Designing a minibinder for methylmalonyl-CoA epimerase

The chosen site on mitochondrial methylmalonyl-CoA epimerase mixes greasy side chains with charged groups and exposed backbone. A binder has to cover the nonpolar surface without stranding polar groups that would otherwise bond with water. All structures and binding effects described here come from computation, not measurement.

Target sequence: MPSKLSKGSDLSLPVYPALPQQRFVRRLSSAALPSVGRLNHVAIAVPSLEEAAQKYRDVLGVKVSAPQSLPEHGVRVVFVELPNTKLELLEPLGSSSPIAGFLQKNSAGGIHHICLEVDDIHASMRHVGERVRLLDKQPKIGAHGLPVVFAHPKDLCGVLTELEEVKR

Starting binder sequence: QSFLEEFLKADYDLEDFDDSAKEAFKNYLEALRDVERRGGRRRRRSDRDLRRAERRLRQAENSFQMMFAQWEAQQDQ

Backbone model:
């Protein structure tokens, strides 16, 4: 289970230590910028899921999950739970897997994308989409059952970045 | 305009893509044709078959979009 999400309504914005003009500064911040929260995961494409899971477990001493097949997303996955985020080791499932081309060019594997949590995906898409290309004009349901959108890697320093809506 | 319309308008040479991207694009077009076929025939068939085909289309589109974006990021590198 990658996360437990609060279902409660949270209308507050992130609050930093108080400043002398906090009331005015807070209102401007909440009106202007969508927030990015936690690093939800780092997705790592690997040529062999069982070998990669064994290596992570044996070399780094991390806890790895059993393999799971996600045919609707074209991958098999092993989760590596860490105190502050998770790794997703991904192996292609099927010849049209979205990570197959990456592995053709990176045969030993590598980081495929990162996933950053946002609290309002439409607000994030409006702000981010004005500055970088998004791969879709509307959010889609990702592998975790939550709304997601990807930002083009050329526009974020070569890194394919997933935004996933996680309500606070 | 849909992703497909924008992609086709850019007039990419499919021979520039690797085999995985070509297969993903082929699967995307086949899924699109399947939805079109079932939409015209669904008056005589259950909506469940159409919804299943639509899910396959969304999956095929997502796969190709991601492979295409990764291909684009590797150009000029």
């Amino acid at each position: 289970m990658p996360s437990k999400l609060s279902k409660g309504s949270d209308l507050s914005l992130p609050v930093y230590p108080a400043l002398p003009q906090q009331r005015f500064v807070r209102r401007l911040s909440s009106a202007a910028l969508p927030s990015v929260g936690r690093l939800n995961h780092v997705a790592i494409a690997v040529p062999s899921l069982e070998e990669a899971a064994q290596k992570y477990r044996d070399v780094l001493g991390v806890k790895v999950s059993a393999p799971q097949s996600l045919p609707e997303h074209g991958v098999r996955v092993v989760f590596v739970e860490l105190p502050n985020t998770k790794l997703e080791l991904l192996e292609p499932l099927g010849s049209s897997s979205p990570i197959a081309g990456f592995l053709q060019k990176n045969s030993a594997g590598g980081i495929h994308h990162i996933c950053l949590e946002v609290d309002d995906i439409h607000a994030s898409m409006r702000h981010v989409g004005e500055r970088v290309r998004l791969l879709d004009k509307q959010p889609k349901i990702g592998a975790h059952g939550l709304p997601v959108v990807f930002a083009h890697p050329k526009d974020l320093c070569g890194v394919l970045t997933e935004l996933e809506e996680v309500k606070r | 305009q849909s992703f497909l319309e924008e992609f086709l308008k850019a007039d990419y040479d499919l021979e520039d893509f690797d085999d995985s991207a070509k297969e993903a694009f082929k699967n995307y077009l086949e899924a699109l044709r399947d939805v079109e076929r079932r939409g015209g025939r669904r008056r005589r068939r259950s909506d469940r078959d159409l919804r299943r085909a639509e899910r396959r289309l969304r999956q095929a589109e997502n796969s190709f979009q991601m492979m295409f974006a990764q291909w684009e990021a590797q150009q000029d590198q």

The 77-residue binder meets the site mainly through its third helix. Each trial makes one or two swaps in the running best, initially this starting binder, and is compared with it.

Trial 1. Gln65, in the binder's third helix, hydrogen-bonds to target Lys140 and the backbone of target Leu135. What does Q65N do?

Result: It is predicted to bind worse and is dropped. No reliable pose emerges, but asparagine, one carbon shorter, may fall short of those partners.

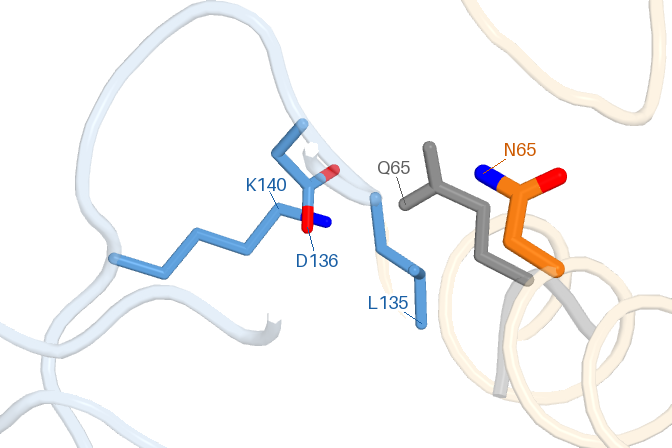
Q65N beside target Leu135, Asp136 and Lys140, with the old side chain gray, the new one orange and target residues blue. The close-ups each come from a single predicted structure, whose polar contacts are dashed; the text counts only contacts that most of the models share.

Trial 2. Binder Gln59, on the same helix, rests against target Glu72. How does Q59M fare?

Result: Predicted binding is about the same, so glutamine stays. Methionine leans on the same residue, suggesting that the amide is dispensable.

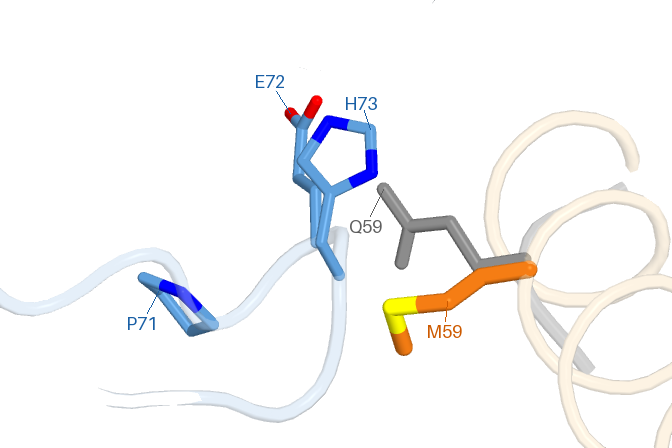
Q59M with target Pro71, Glu72 and His73.

Trial 3. Binder Gln70, further along, hydrogen-bonds to the backbone of target His112 and touches target Leu160. What follows from Q70F?

Result: The calculation favors it, and it becomes the running best. The ring packs against target Phe102, His112, Pro153 and Leu160. Filling this largely nonpolar pocket probably outweighs the lost hydrogen bond, although neighboring contacts also shift.

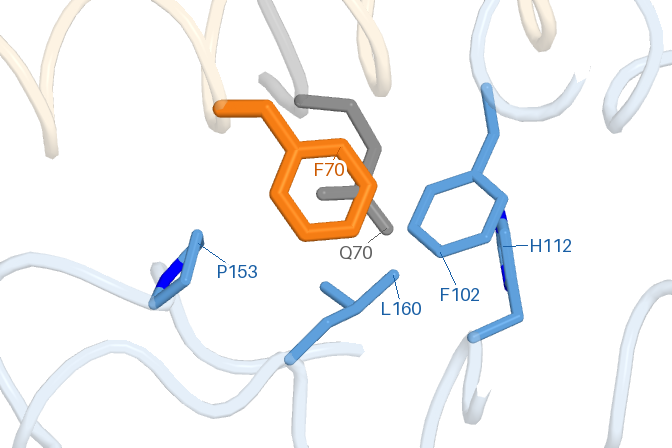
Q70F among target Phe102, His112, Pro153 and Leu160.

Trial 4. Near the helix's end, binder Ala73 lies against target Pro153 and Lys154. What about A73V?

Result: The prediction hardly moves, and alanine remains. Valine's extra methyl groups find no new partner, while binder Gln74 loses its hydrogen bond to target Lys105.

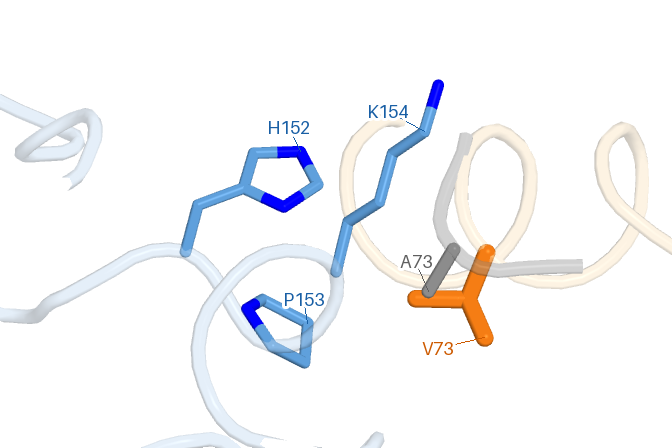
A73V near target His152, Pro153 and Lys154.

Trial 5. Midway along the helix, binder Ser63 touches target Pro98 and hydrogen-bonds to the backbone of target Ser97. What happens with S63Y?

Result: It is predicted to bind much more weakly and is discarded. The complex cannot be placed with confidence; tyrosine is probably too bulky so close to the target's loop.

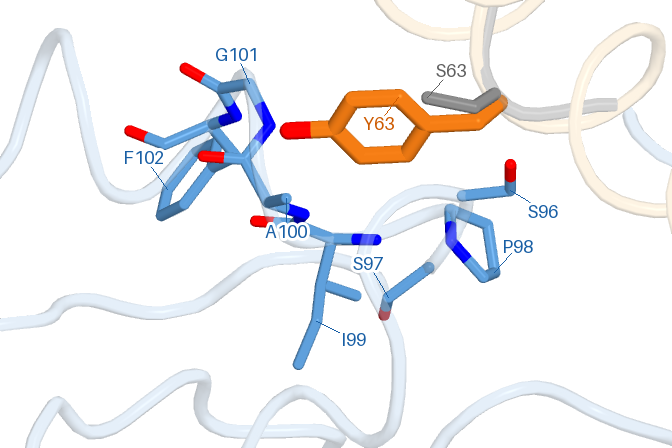
S63Y laid onto the earlier design's pose, with target Ser96 through Phe102.

Trial 6. Binder Gln65 now hydrogen-bonds only to the backbone of target Leu135. How does Q65K compare?

Result: It is predicted to bind more tightly and is carried forward. Lysine keeps that bond and adds a salt bridge to target Asp136, which apparently offsets the like charge of nearby target Lys140. Elsewhere, binder Asp76 loses its salt bridge to target Lys154.

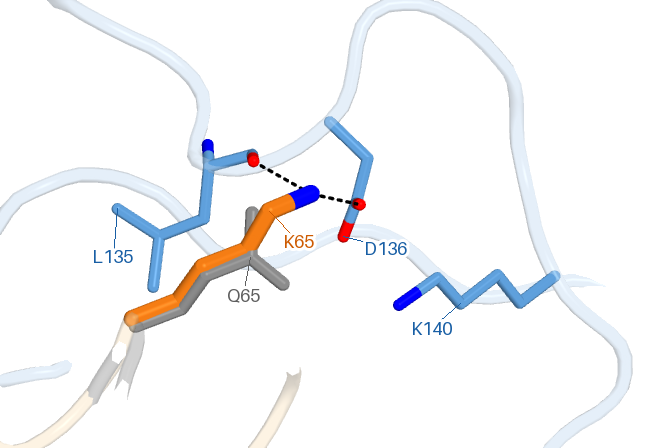
Q65K with target Leu135, Asp136 and Lys140.

Trial 7. In the third helix, binder Arg56 grazes target Ser96, while binder Phe70 fills its pocket. What do R56Y and F70V do together?

Result: The pair is disfavored by the calculation and set aside. Tyrosine finds no lasting contact, and valine only brushes target Phe102, His112 and Leu160. An underfilled pocket is a plausible cause, though neither swap is tried alone.

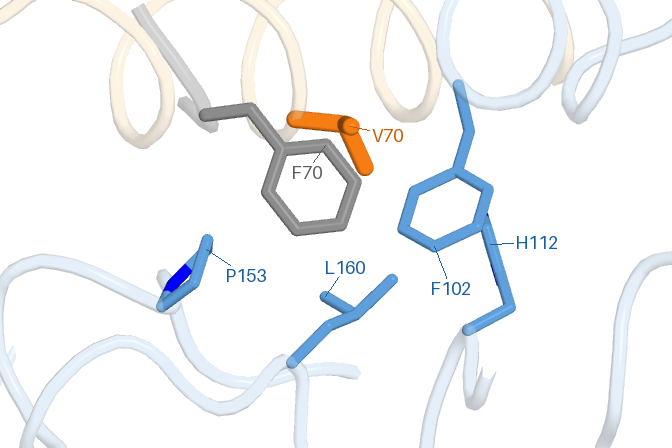
F70V among target Phe102, His112, Pro153 and Leu160.

Trial 8. Binder Ala60, also in that helix, just reaches target Ser96. What does A60T bring?

Result: The calculation is roughly indifferent, so alanine stays. Threonine makes no persistent target contact, suggesting that this position contributes little.

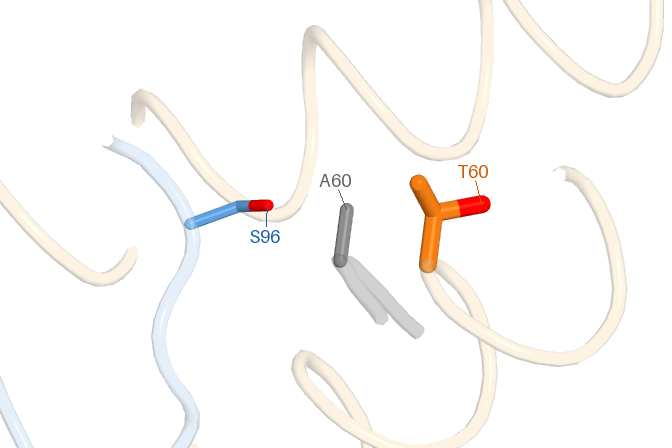
A60T near target Ser96.

Trial 9. Binder Ala69 packs against target Leu135, His152 and Pro153. Binder Glu72, a turn later, forms a salt bridge with target Arg133, hydrogen-bonds to and rests on target His152, and bonds through its backbone to target Lys154. How do A69L and E72V fare?

Result: Together they are predicted to impair binding severely, and both are dropped. No dependable pose is found. Leucine may crowd a snug spot and valine cannot form a salt bridge, but their effects cannot be separated.

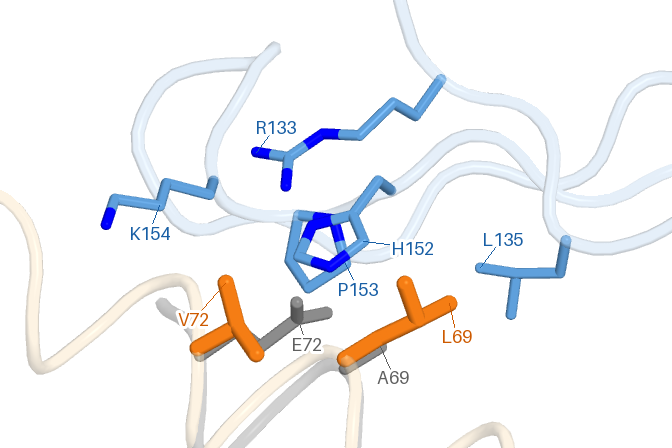
A69L and E72V laid onto the earlier design's pose, with target Arg133, Leu135, His152, Pro153 and Lys154.

Trial 10. Binder Gln59 now hydrogen-bonds to the backbone of target Pro71 and Glu72 and touches target Ser96; binder Met67, two turns on, lies against target Gly101. What comes of Q59V with M67S?

Result: The pair is predicted to improve binding, and both swaps join the running best. Valine packs against target Glu72 and Ser96, while serine merely skims target Gly101. Smaller side chains may let the helix sit more comfortably, but neither swap can claim the credit alone.

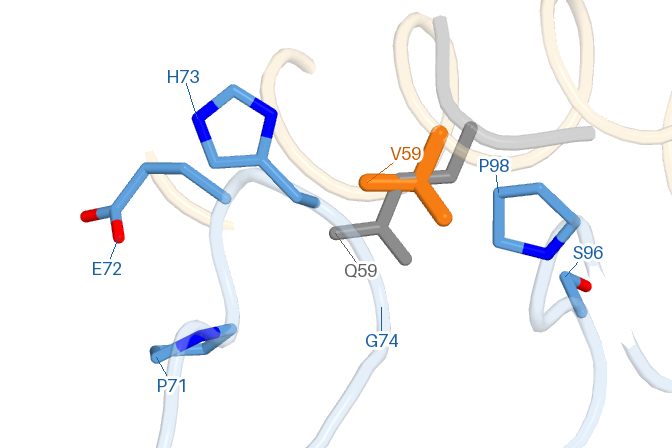
Q59V with target Pro71, Glu72, His73, Gly74, Ser96 and Pro98.

Trial 11. Binder Ser63 still touches target Pro98 and bonds to the backbone of target Ser97. What does S63G do?

Result: It is predicted to bind better and is kept. Glycine only grazes target Ser96, Ser97 and Pro98, but its neighbors gain: binder Arg58 forms a salt bridge with target Glu72, binder Val59 meets target Gly74, and binder Met66 meets target Pro98. Removing the side chain probably allows a closer approach, consistent with the tyrosine outcome.

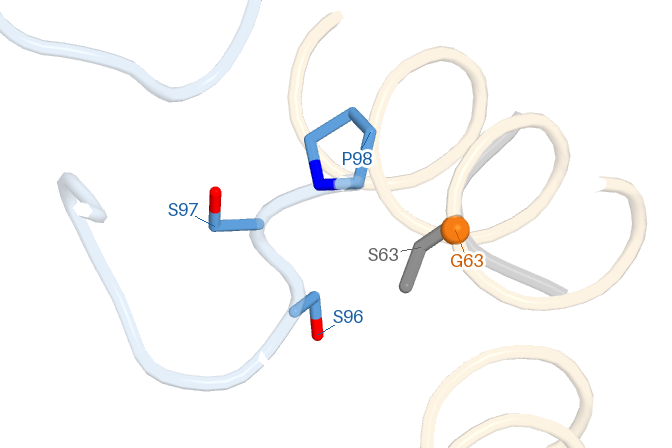
S63G beside target Ser96, Ser97 and Pro98.

Trial 12. Binder Ser67 makes glancing contact with target Gly101. What about S67D?

Result: Predicted binding is essentially level, and serine remains. Aspartate lightly touches target Pro98, Gly101 and Phe102, with no salt bridge to reward its charge.

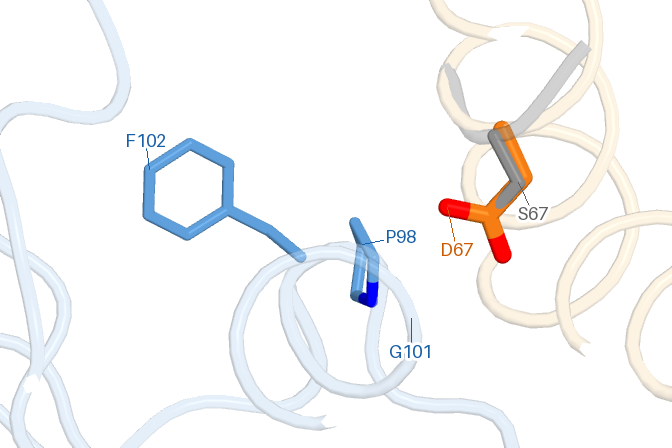
S67D near target Pro98, Gly101 and Phe102.

Trial 13. Binder Arg55, in the third helix, rests on target Pro71 and Glu72, and binder Phe70 occupies its pocket. How do R55H and F70D compare?

Result: The variant is predicted to bind more weakly and is not kept. Histidine retains only target Glu72; aspartate forms a salt bridge with target Lys105 but gives up the ring's packing. That loss is a likely cause, though the second swap clouds the comparison.

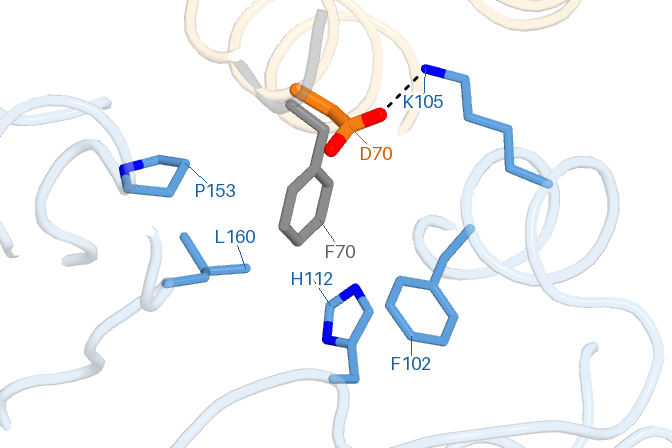
F70D with target Phe102, Lys105, His112, Pro153 and Leu160.

Trial 14. Binder Glu6, in the first helix, pairs with target Lys137, while binder Glu72 engages target Arg133, His152 and Lys154. What follows from E6M and E72A?

Result: The calculation disfavors them, so both glutamates stay. Methionine rests on target Lys137, and alanine scarcely reaches target His152 and Lys154. Two salt bridges disappear, and either loss could matter.

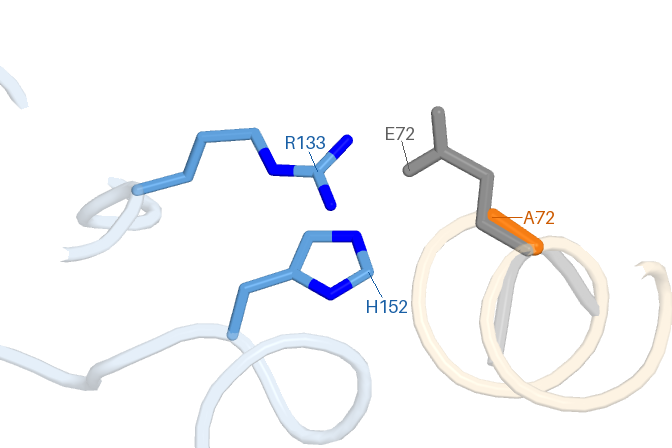
E72A with target Arg133 and His152.

Trial 15. Binder Lys65 bonds to the backbone of target Leu135 and pairs with target Asp136, close to target Lys140. What does the charge reversal K65E do?

Result: It is predicted to impair binding, and lysine stays. Glutamate pairs with target Lys140 and touches target Leu135, but sits near the like charge of target Asp136. Unable to donate a hydrogen bond, it also loses the backbone link, which may be the deciding difference.

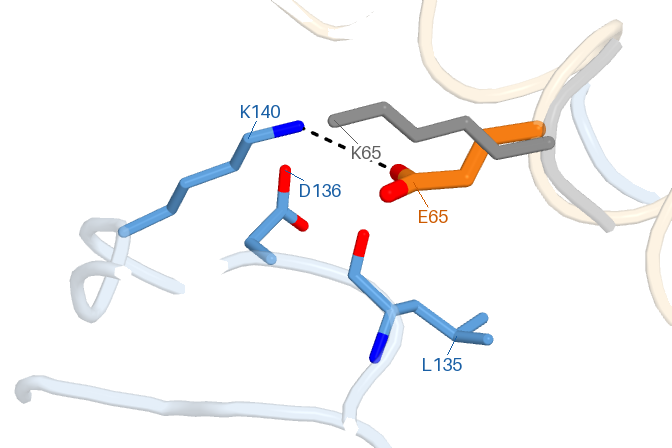
K65E beside target Leu135, Asp136 and Lys140.

Trial 16. Binder Asn27, in the second helix, hydrogen-bonds to the backbone of target Ser95. How does N27F fare?

Result: The prediction is little changed, and asparagine is retained. The ring rests on the same serine, apparently an even trade of bonding for packing.

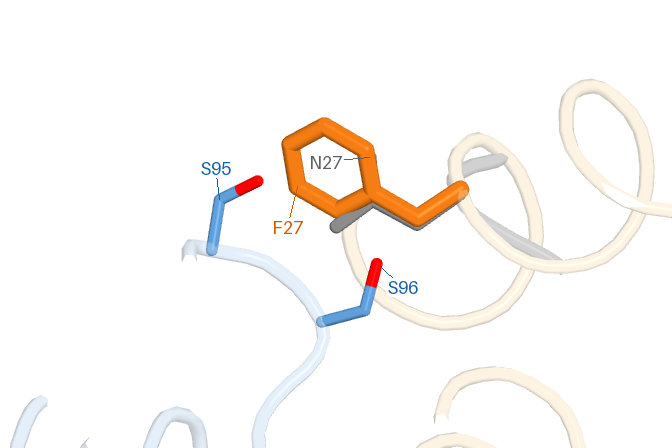
N27F near target Ser95 and Ser96.

Trial 17. Binder Asn62, in the third helix, hydrogen-bonds to target Lys140. What happens with N62Q?

Result: It is predicted to bind about equally well and is not adopted. Glutamine exchanges that bond for contact with target Pro98, and the two may roughly cancel.

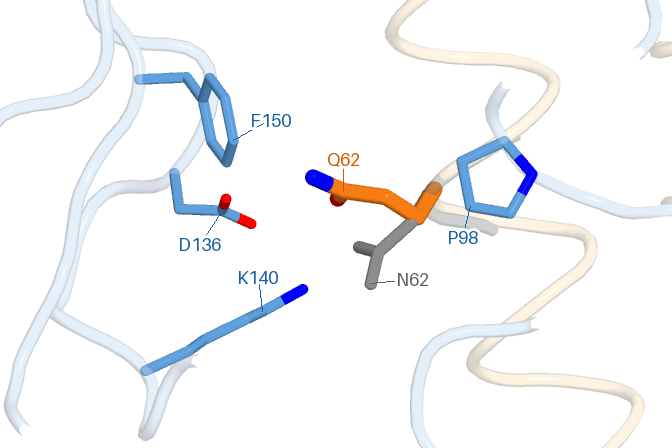
N62Q with target Pro98, Asp136, Lys140 and Phe150.

Trial 18. Binder Met66, a turn further on, packs against target Pro98, Phe150 and Leu160. What does M66S do?

Result: It is predicted to bind worse, so methionine stays. Serine hydrogen-bonds to the backbone of target Pro98, probably poor compensation for uncovering a hydrophobic patch.

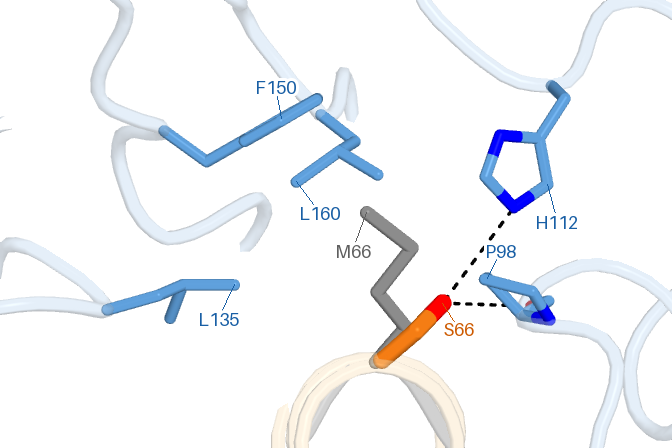
M66S among target Pro98, His112, Leu135, Phe150 and Leu160.

The best design overall comes from trial 11 and carries Q59V, S63G, Q65K, M67S and Q70F. It is predicted to bind far better than the start, with a confidently modelled interface.

Final binder sequence: QSFLEEFLKADYDLEDFDDSAKEAFKNYLEALRDVERRGGRRRRRSDRDLRRAERRLRVAENGFKMSFAFWEAQQDQ

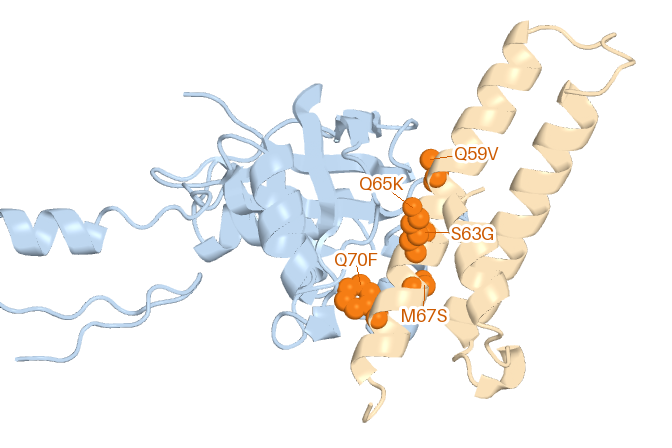
The whole final complex, with the target pale blue, the binder pale orange and side chains that differ from the start as orange spheres.

For this target, the predictions favor a helix with a hydrophobic center: an aromatic ring at binder position 70, against target Phe102, His112, Pro153 and Leu160, and a long nonpolar side chain at binder position 66, against target Phe150. They favor glycine at binder position 63, beside the target's loop, and lysine at binder position 65, reaching target Asp136 and the Leu135 backbone. Binder Val59 and Ser67 are favored as a pair. Keeping binder Ala69 small and binder Glu6 and Glu72 acidic looks prudent, though that evidence comes only from double swaps.

Binder positions 27, 60, 62 and 73 tolerate the swaps tried without predicted gain. The calculations argue against bulk at binder position 63, a shortened or acidic side chain at 65, and small or polar replacements at 66 and probably 70.